Interviewer: The target is a MaoC/PaaZ C-terminal domain-containing protein from Actinomycetes.

Target sequence: MTTAGTGPFPLHFEDLATGLELVSGARTVTETDLVQFAMLSGDWNPIHVDEEFARDSVFGRRVVHGVCGLAIMGGLIFSAGWFSTTVEALLGFDEMRFRTPLFVGDTVRCRFTVAELRITSTGRGLVTRRLELVNQRGDVVLETLSPILIARASERADGKADDAL

Starting minibinder: GEIRFEPGESDEKKQQLVELVNYMKEKLAEFRERFKNVNKSSKEEYRAYKESKRALMKDFRERITATGLWYPILRQFGIVV

Designer: All structures and binding effects here are computed rather than measured, and they could be mistaken.

Interviewer: The first design gives the binder leucine in place of Met57, tyrosine in place of Phe60 and isoleucine in place of Trp70. What is the expected affinity change?

Designer: A large decrease, with no reliable bound structure. In the starting binder, our baseline, Met57 on helix 2 rests against the target's Ser57 and Val58, while Phe60 only grazes Val58. Trp70 on helix 3 covers the target's Val58, Phe59 and Pro101. Isoleucine probably cannot span that nonpolar patch, though any of the mutations could contribute.

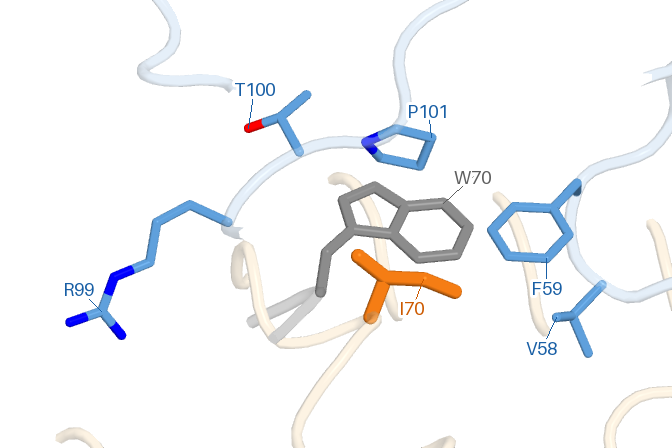
Isoleucine (orange) in place of Trp70 (gray), with target residues including Val58, Phe59 and Pro101 in blue. Throughout, dashed lines are the polar contacts of just the one model drawn; the text goes by what most predictions agree on, which may be fewer bonds.

Interviewer: How do proline in place of Arg61, methionine in place of Leu74 and glutamine in place of Val81 look for binding?

Designer: Very poor; the prediction finds no convincing complex. Arg61 on helix 2 hydrogen-bonds to the backbone of the target's Val58 and lies against Val58 and Phe59. Leu74 on helix 3 and Val81 in the tail also touch that phenylalanine. Proline cannot supply the hydrogen bond and tends to break helices, making it a plausible culprit.

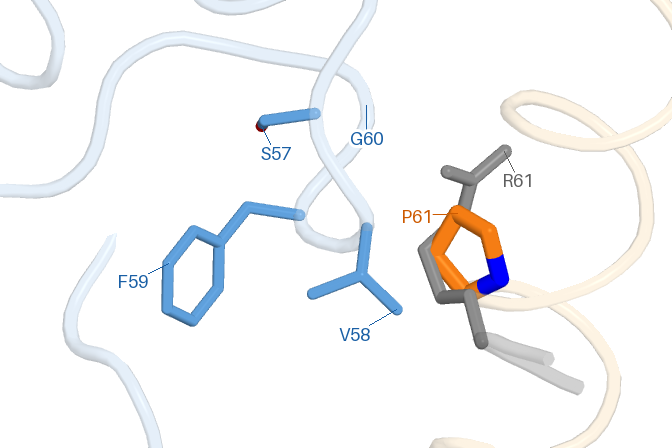
Proline in place of Arg61, beside the target's Val58 and Phe59.

Interviewer: Take glutamate in place of Lys53, phenylalanine in place of Met57 and methionine in place of Ile79. What's the predicted effect on binding?

Designer: Negative. Lys53 on helix 2 only brushes the target's Asp56, and glutamate puts a like charge beside it. Phe57 adds contact with Asp56, while residue 79 in the tail shifts from the target's Phe59 to Val58. The binder's Arg54 loses its salt bridge to Glu52 and its contact with Arg55, and its Val81 leaves Phe59. Repulsion and altered packing may both matter.

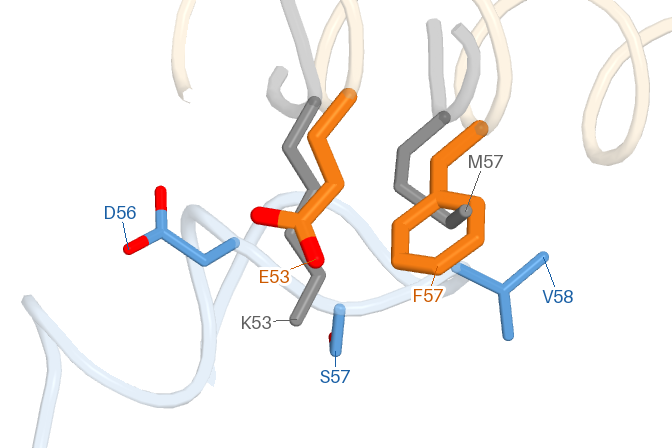
Phenylalanine in place of Met57 and glutamate in place of Lys53, near the target's Asp56, Ser57 and Val58.

Interviewer: With just leucine in place of Lys53, is the binder predicted to become less sticky?

Designer: No, stickier. Leucine settles against the target's Asp56, which lysine hardly reached. A positive charge might seem the natural partner for aspartate, but the binder's Lys50 and Arg54 already form salt bridges with it. Close packing seems more useful here than another charge. This becomes the baseline.

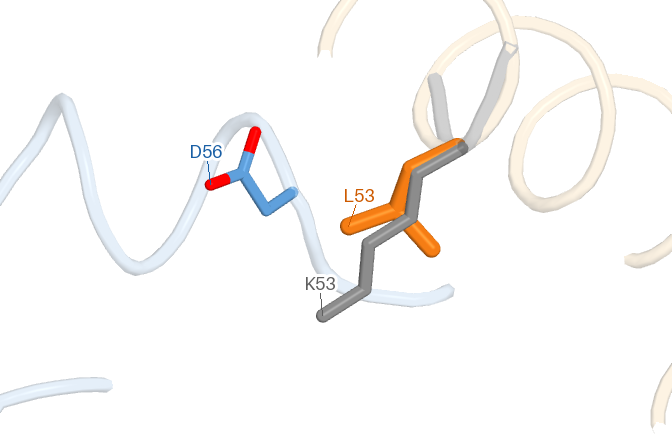
Leucine in place of Lys53, beside the target's Asp56.

Interviewer: What affinity change is expected from lysine in place of Arg4, methionine in place of Glu9 and serine in place of Lys43?

Designer: None to speak of. Positions 4 and 9 lie in the binder's opening loop and 43 on helix 2, and none has a lasting target contact before or after. The baseline stays.

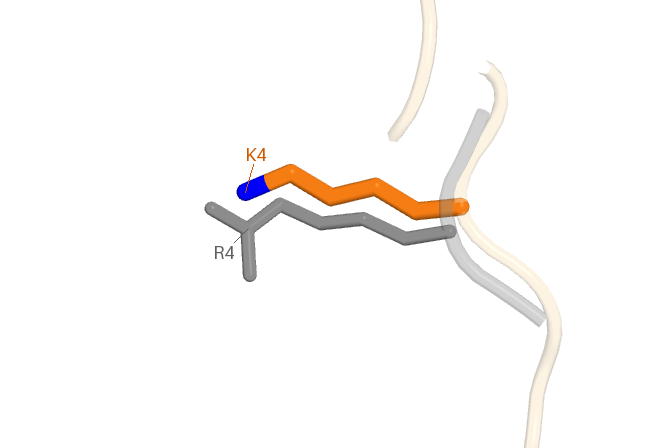
Lysine in place of Arg4, with no target residue close enough to show.

Interviewer: How do glutamate in place of Lys25, threonine in place of Ser52 and methionine in place of Leu74 look?

Designer: Promising: predicted binding improves, and all three join the baseline. Positions 25 and 52, on helices 1 and 2, make no steady target contact either way. Methionine touches the target's Phe59 as leucine did, and its flexible chain may fit the ring better, but its contribution is not isolated. The gain comes even though the binder's Lys50 stops packing against Asp56.

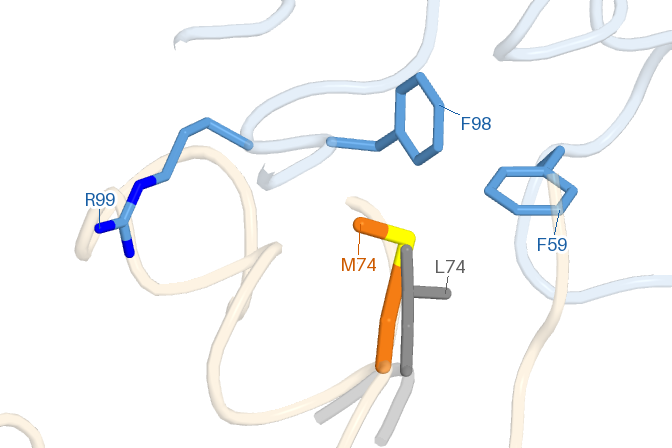
Methionine in place of Leu74, near the target's Phe59, Phe98 and Arg99.

Interviewer: What's the modelled effect of alanine in place of Glu6, threonine in place of Met57 and glutamine in place of Phe60?

Designer: Strongly negative. Glu6, in the opening loop, forms a salt bridge with the target's Arg99, which alanine cannot keep. Thr57 still meets the target's Ser57 and Val58 and adds Asp56, while Gln60 skims Val58 as before. The lost salt bridge may be responsible, but so may the more polar side chains beside a valine.

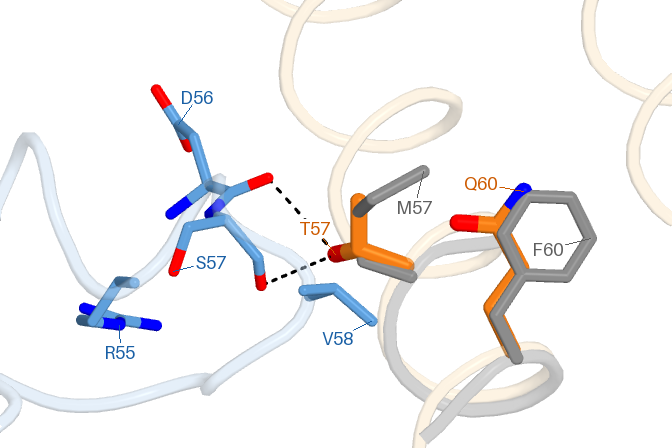
Threonine in place of Met57 and glutamine in place of Phe60, near the target's Asp56, Ser57 and Val58.

Interviewer: Does glutamine in place of Glu45 make the binder less sticky?

Designer: No, it is predicted to be about equally sticky. Neither side chain at this helix 2 position engages the target, so removing the charge seems to matter little. The baseline keeps glutamate.

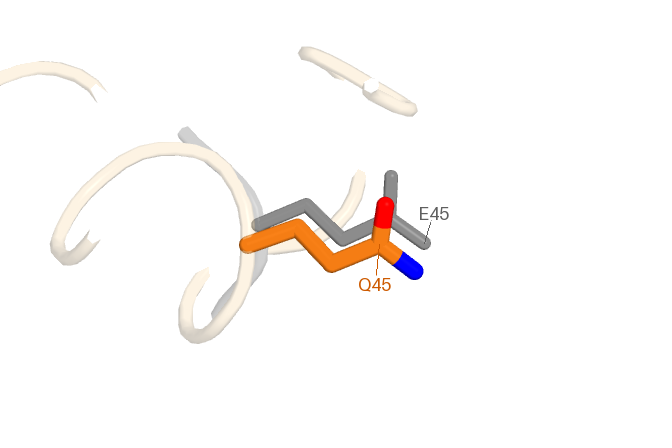
Glutamine in place of Glu45, with no target residue nearby.

Interviewer: What is the expected affinity change for isoleucine in place of Arg61?

Designer: A large decrease. This mutation alone leaves no dependable binding pose. Isoleucine is nonpolar like the target's Val58 and Phe59, but it is shorter than arginine and its side chain cannot donate a hydrogen bond to the Val58 backbone. I infer that the position needs both reach and a polar tip.

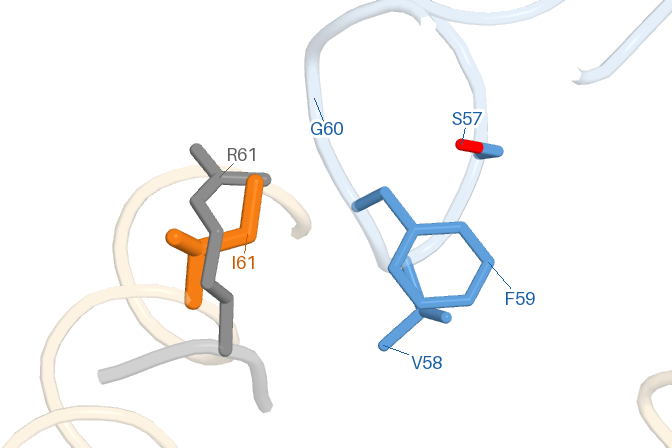
Isoleucine in place of Arg61, beside the target's Val58 and Phe59.

Interviewer: How does glutamate in place of Asp11 look for binding?

Designer: Unremarkable, with predicted binding essentially unchanged. The mutation keeps the charge and lengthens a helix 1 side chain that stays clear of the target. It is not carried forward.

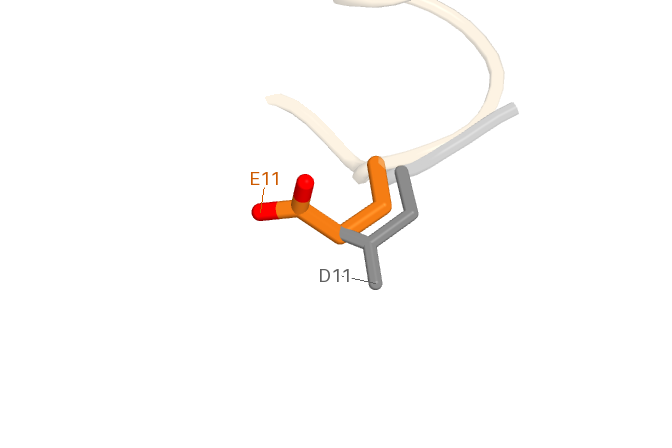
Glutamate in place of Asp11, with no target residue in range.

Interviewer: And the predicted effect, of proline in place of Glu2, methionine in place of Glu9 and glutamine in place of Glu45?

Designer: Positive, and this is the new baseline. None of these positions holds a target contact before or after, so contacts do not explain it. Gln45 was neutral alone, and Met9 was part of a neutral design. Proline might stiffen the opening loop, or shedding several negative charges might help, but both are guesses.

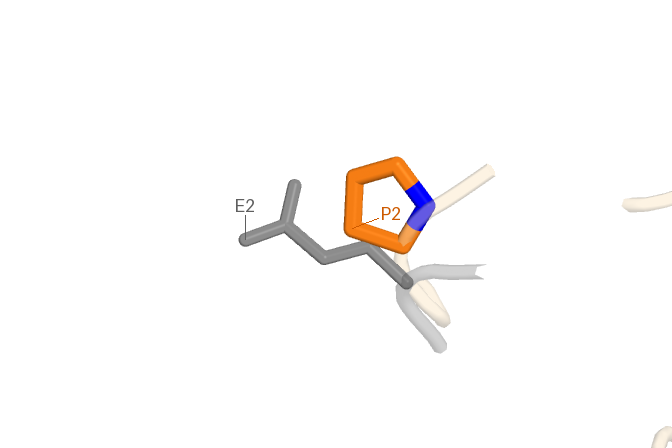
Proline in place of Glu2, with no target residue close by.

Interviewer: With methionine in place of Leu28, leucine in place of Met74 and histidine in place of Gln76, is the binder less sticky?

Designer: Yes, it is predicted to be less sticky. Positions 28 and 76, on helices 1 and 3, remain off the interface. Leu74 still touches the target's Phe59, but the binder's Tyr71 loses a backbone-to-backbone hydrogen bond with the target's Arg99. That fits methionine at 74 helping to seat helix 3, although it again changes alongside other residues.

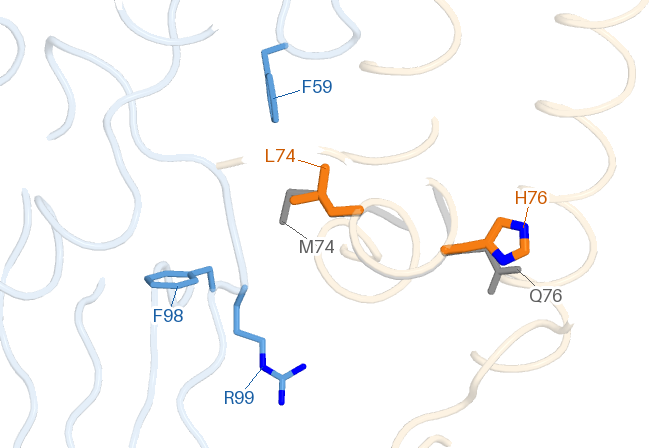
Leucine in place of Met74 and histidine in place of Gln76, near the target's Phe59, Phe98 and Arg99.

Interviewer: What affinity change is expected with threonine in place of Arg61, leucine in place of Trp70 and phenylalanine in place of Tyr71?

Designer: A steep drop, without a credible complex. In the baseline, Trp70 spreads over the target's Val58, Phe59, Thr100 and Pro101. Its neighbor Tyr71 lies along the target's Arg97 and Arg99, hydrogen-bonding to both. Leucine offers less surface and phenylalanine lacks the hydroxyl, but losing Arg61 could be enough by itself.

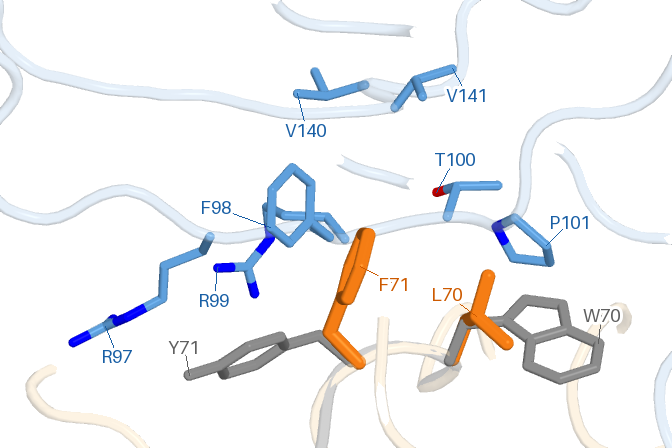
Leucine in place of Trp70 and phenylalanine in place of Tyr71, laid onto the earlier design's pose beside the target's Arg97 through Pro101.

Interviewer: How do alanine in place of Lys50, methionine in place of Ile79 and leucine in place of Val81 look?

Designer: Very poor; modelled binding deteriorates sharply. Alanine removes the salt bridge from helix 2 to the target's Asp56. In the tail, Met79 keeps the target's Phe59 and adds Val58, while Leu81 keeps Phe59 but trades Phe98 for Val63. The missing charge pair, a poorer fit of the tail, or both could be at fault.

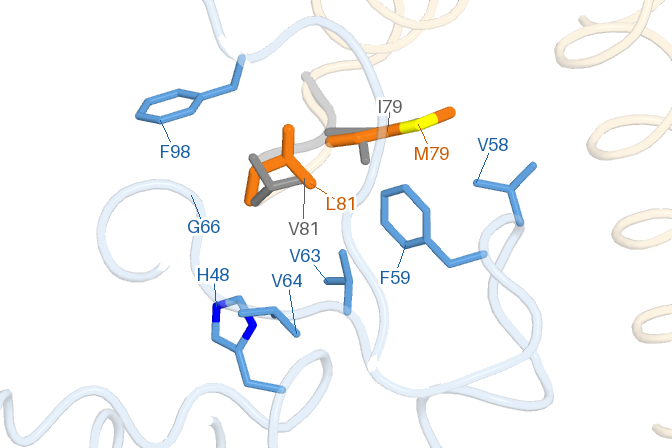
Leucine in place of Val81 and methionine in place of Ile79, near the target's Val58, Phe59, Val63 and Phe98.

Interviewer: What's the predicted effect of aspartate in place of Glu6, leucine in place of Arg61 and threonine in place of Ile79?

Designer: Heavily negative, and the pose becomes uncertain. Aspartate has less reach toward the target's Arg99, and threonine offers Phe59 less nonpolar surface. Leucine, like isoleucine, lacks arginine's donor for the target's Val58 backbone, so the other mutations are hard to judge.

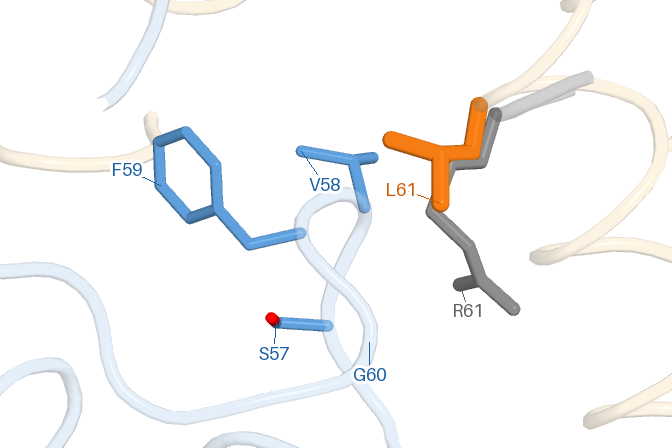
Leucine in place of Arg61, beside the target's Val58 and Phe59.

Interviewer: Do valine in place of Arg61, aspartate in place of Tyr71 and asparagine in place of Val81 make the binder less sticky?

Designer: Yes, far less in the prediction, which cannot place it reliably. Valine again gives up the Arg61 hydrogen bond. Aspartate might attract the target's Arg97 and Arg99, but it has no ring to lay against them. Asparagine brings a polar group to where valine met the target's Phe59 and Phe98. All are plausible costs.

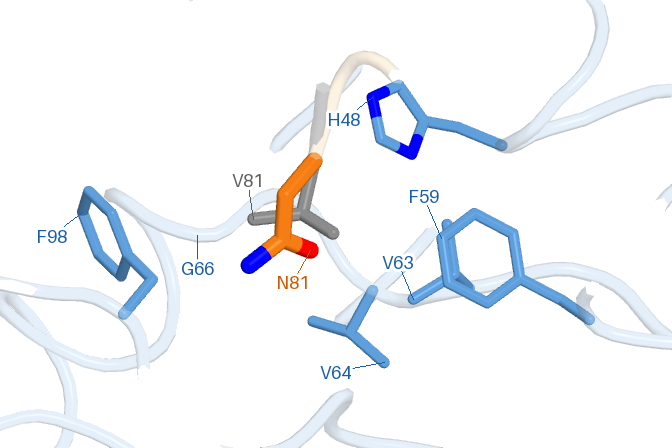
Asparagine in place of Val81, near the target's Phe59, Val63 and Phe98.

Interviewer: What is the expected affinity change for threonine in place of Leu53, glutamate in place of Arg54 and phenylalanine in place of Met57?

Designer: A large decrease, with no trustworthy pose. Arg54 on helix 2 forms salt bridges with the target's Glu52 and Asp56, despite the nearby Arg55, and glutamate would probably repel both acids. Threonine also replaces the helpful leucine against Asp56. Phe57 appeared earlier in a weaker design that still docked, so I suspect the charge reversal most.

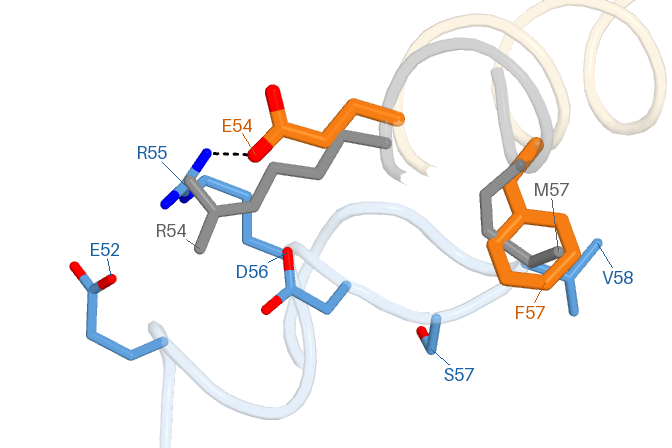
Phenylalanine in place of Met57 and glutamate in place of Arg54, near the target's Glu52, Arg55, Asp56 and Val58.

Interviewer: How do lysine in place of Glu6, tyrosine in place of Ile64 and serine in place of Tyr71 look for binding?

Designer: Very poor; no well-defined complex is predicted. Lysine puts a positive charge where glutamate paired with the target's Arg99. Serine removes the ring that lay along Arg97 and Arg99. Ile64 on helix 2 only just reaches the target's Val58, and tyrosine might crowd that spot. Their effects cannot be separated.

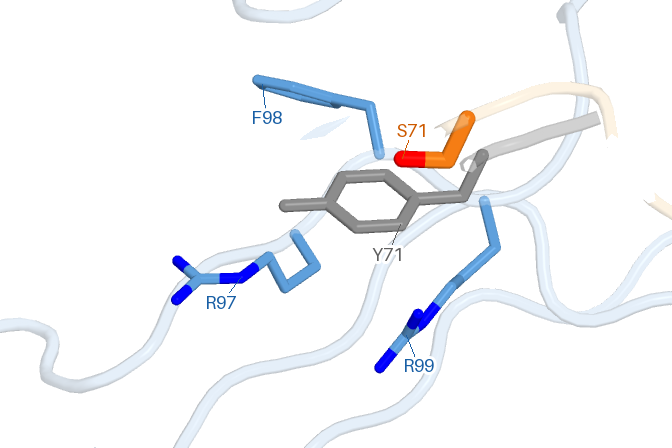
Serine in place of Tyr71, beside the target's Arg97, Phe98 and Arg99.

Interviewer: Which design is best overall?

Designer: The baseline carrying Pro2, Met9, Glu25, Gln45, Thr52, Leu53 and Met74. It is predicted to bind far better than the start, with a confidently modelled interface.

Final sequence: GPIRFEPGMSDEKKQQLVELVNYMEEKLAEFRERFKNVNKSSKEQYRAYKETLRALMKDFRERITATGLWYPIMRQFGIVV

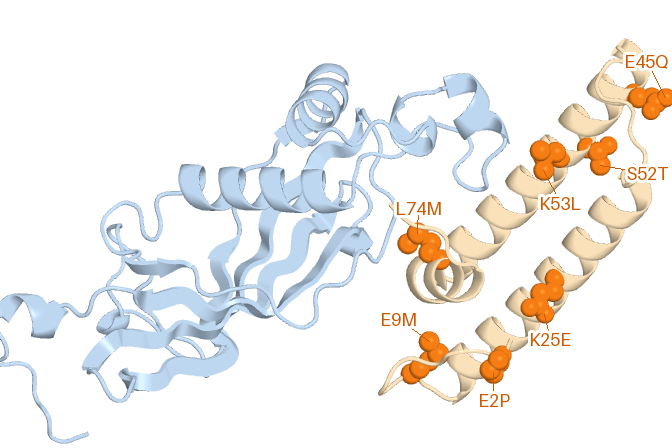
The final complex, with the target pale blue, the binder pale orange and side chains that differ from the start as orange spheres.

Interviewer: What does this target want from a binder?

Designer: The predictions favor nonpolar cover for the target's Val58 and Phe59 loop, supplied by the binder's Met57, Trp70, Met74, Ile79 and Val81. Beside them belongs Arg61, long enough to lie along that loop and hydrogen-bond to its backbone. Every design replacing it loses its predicted pose.

At the target's acidic Glu52 and Asp56, they favor positive side chains at binder positions 50 and 54, with leucine packing at 53. At the target's Arg97 and Arg99, they favor the ring and hydrogen bonds of Tyr71, plus a glutamate at 6.

They argue against like charges facing either patch, and against shrinking the aromatic residues or making the nonpolar contacts polar. Among these interface positions, only 53 and 61 are changed alone, so the other preferences are less certain.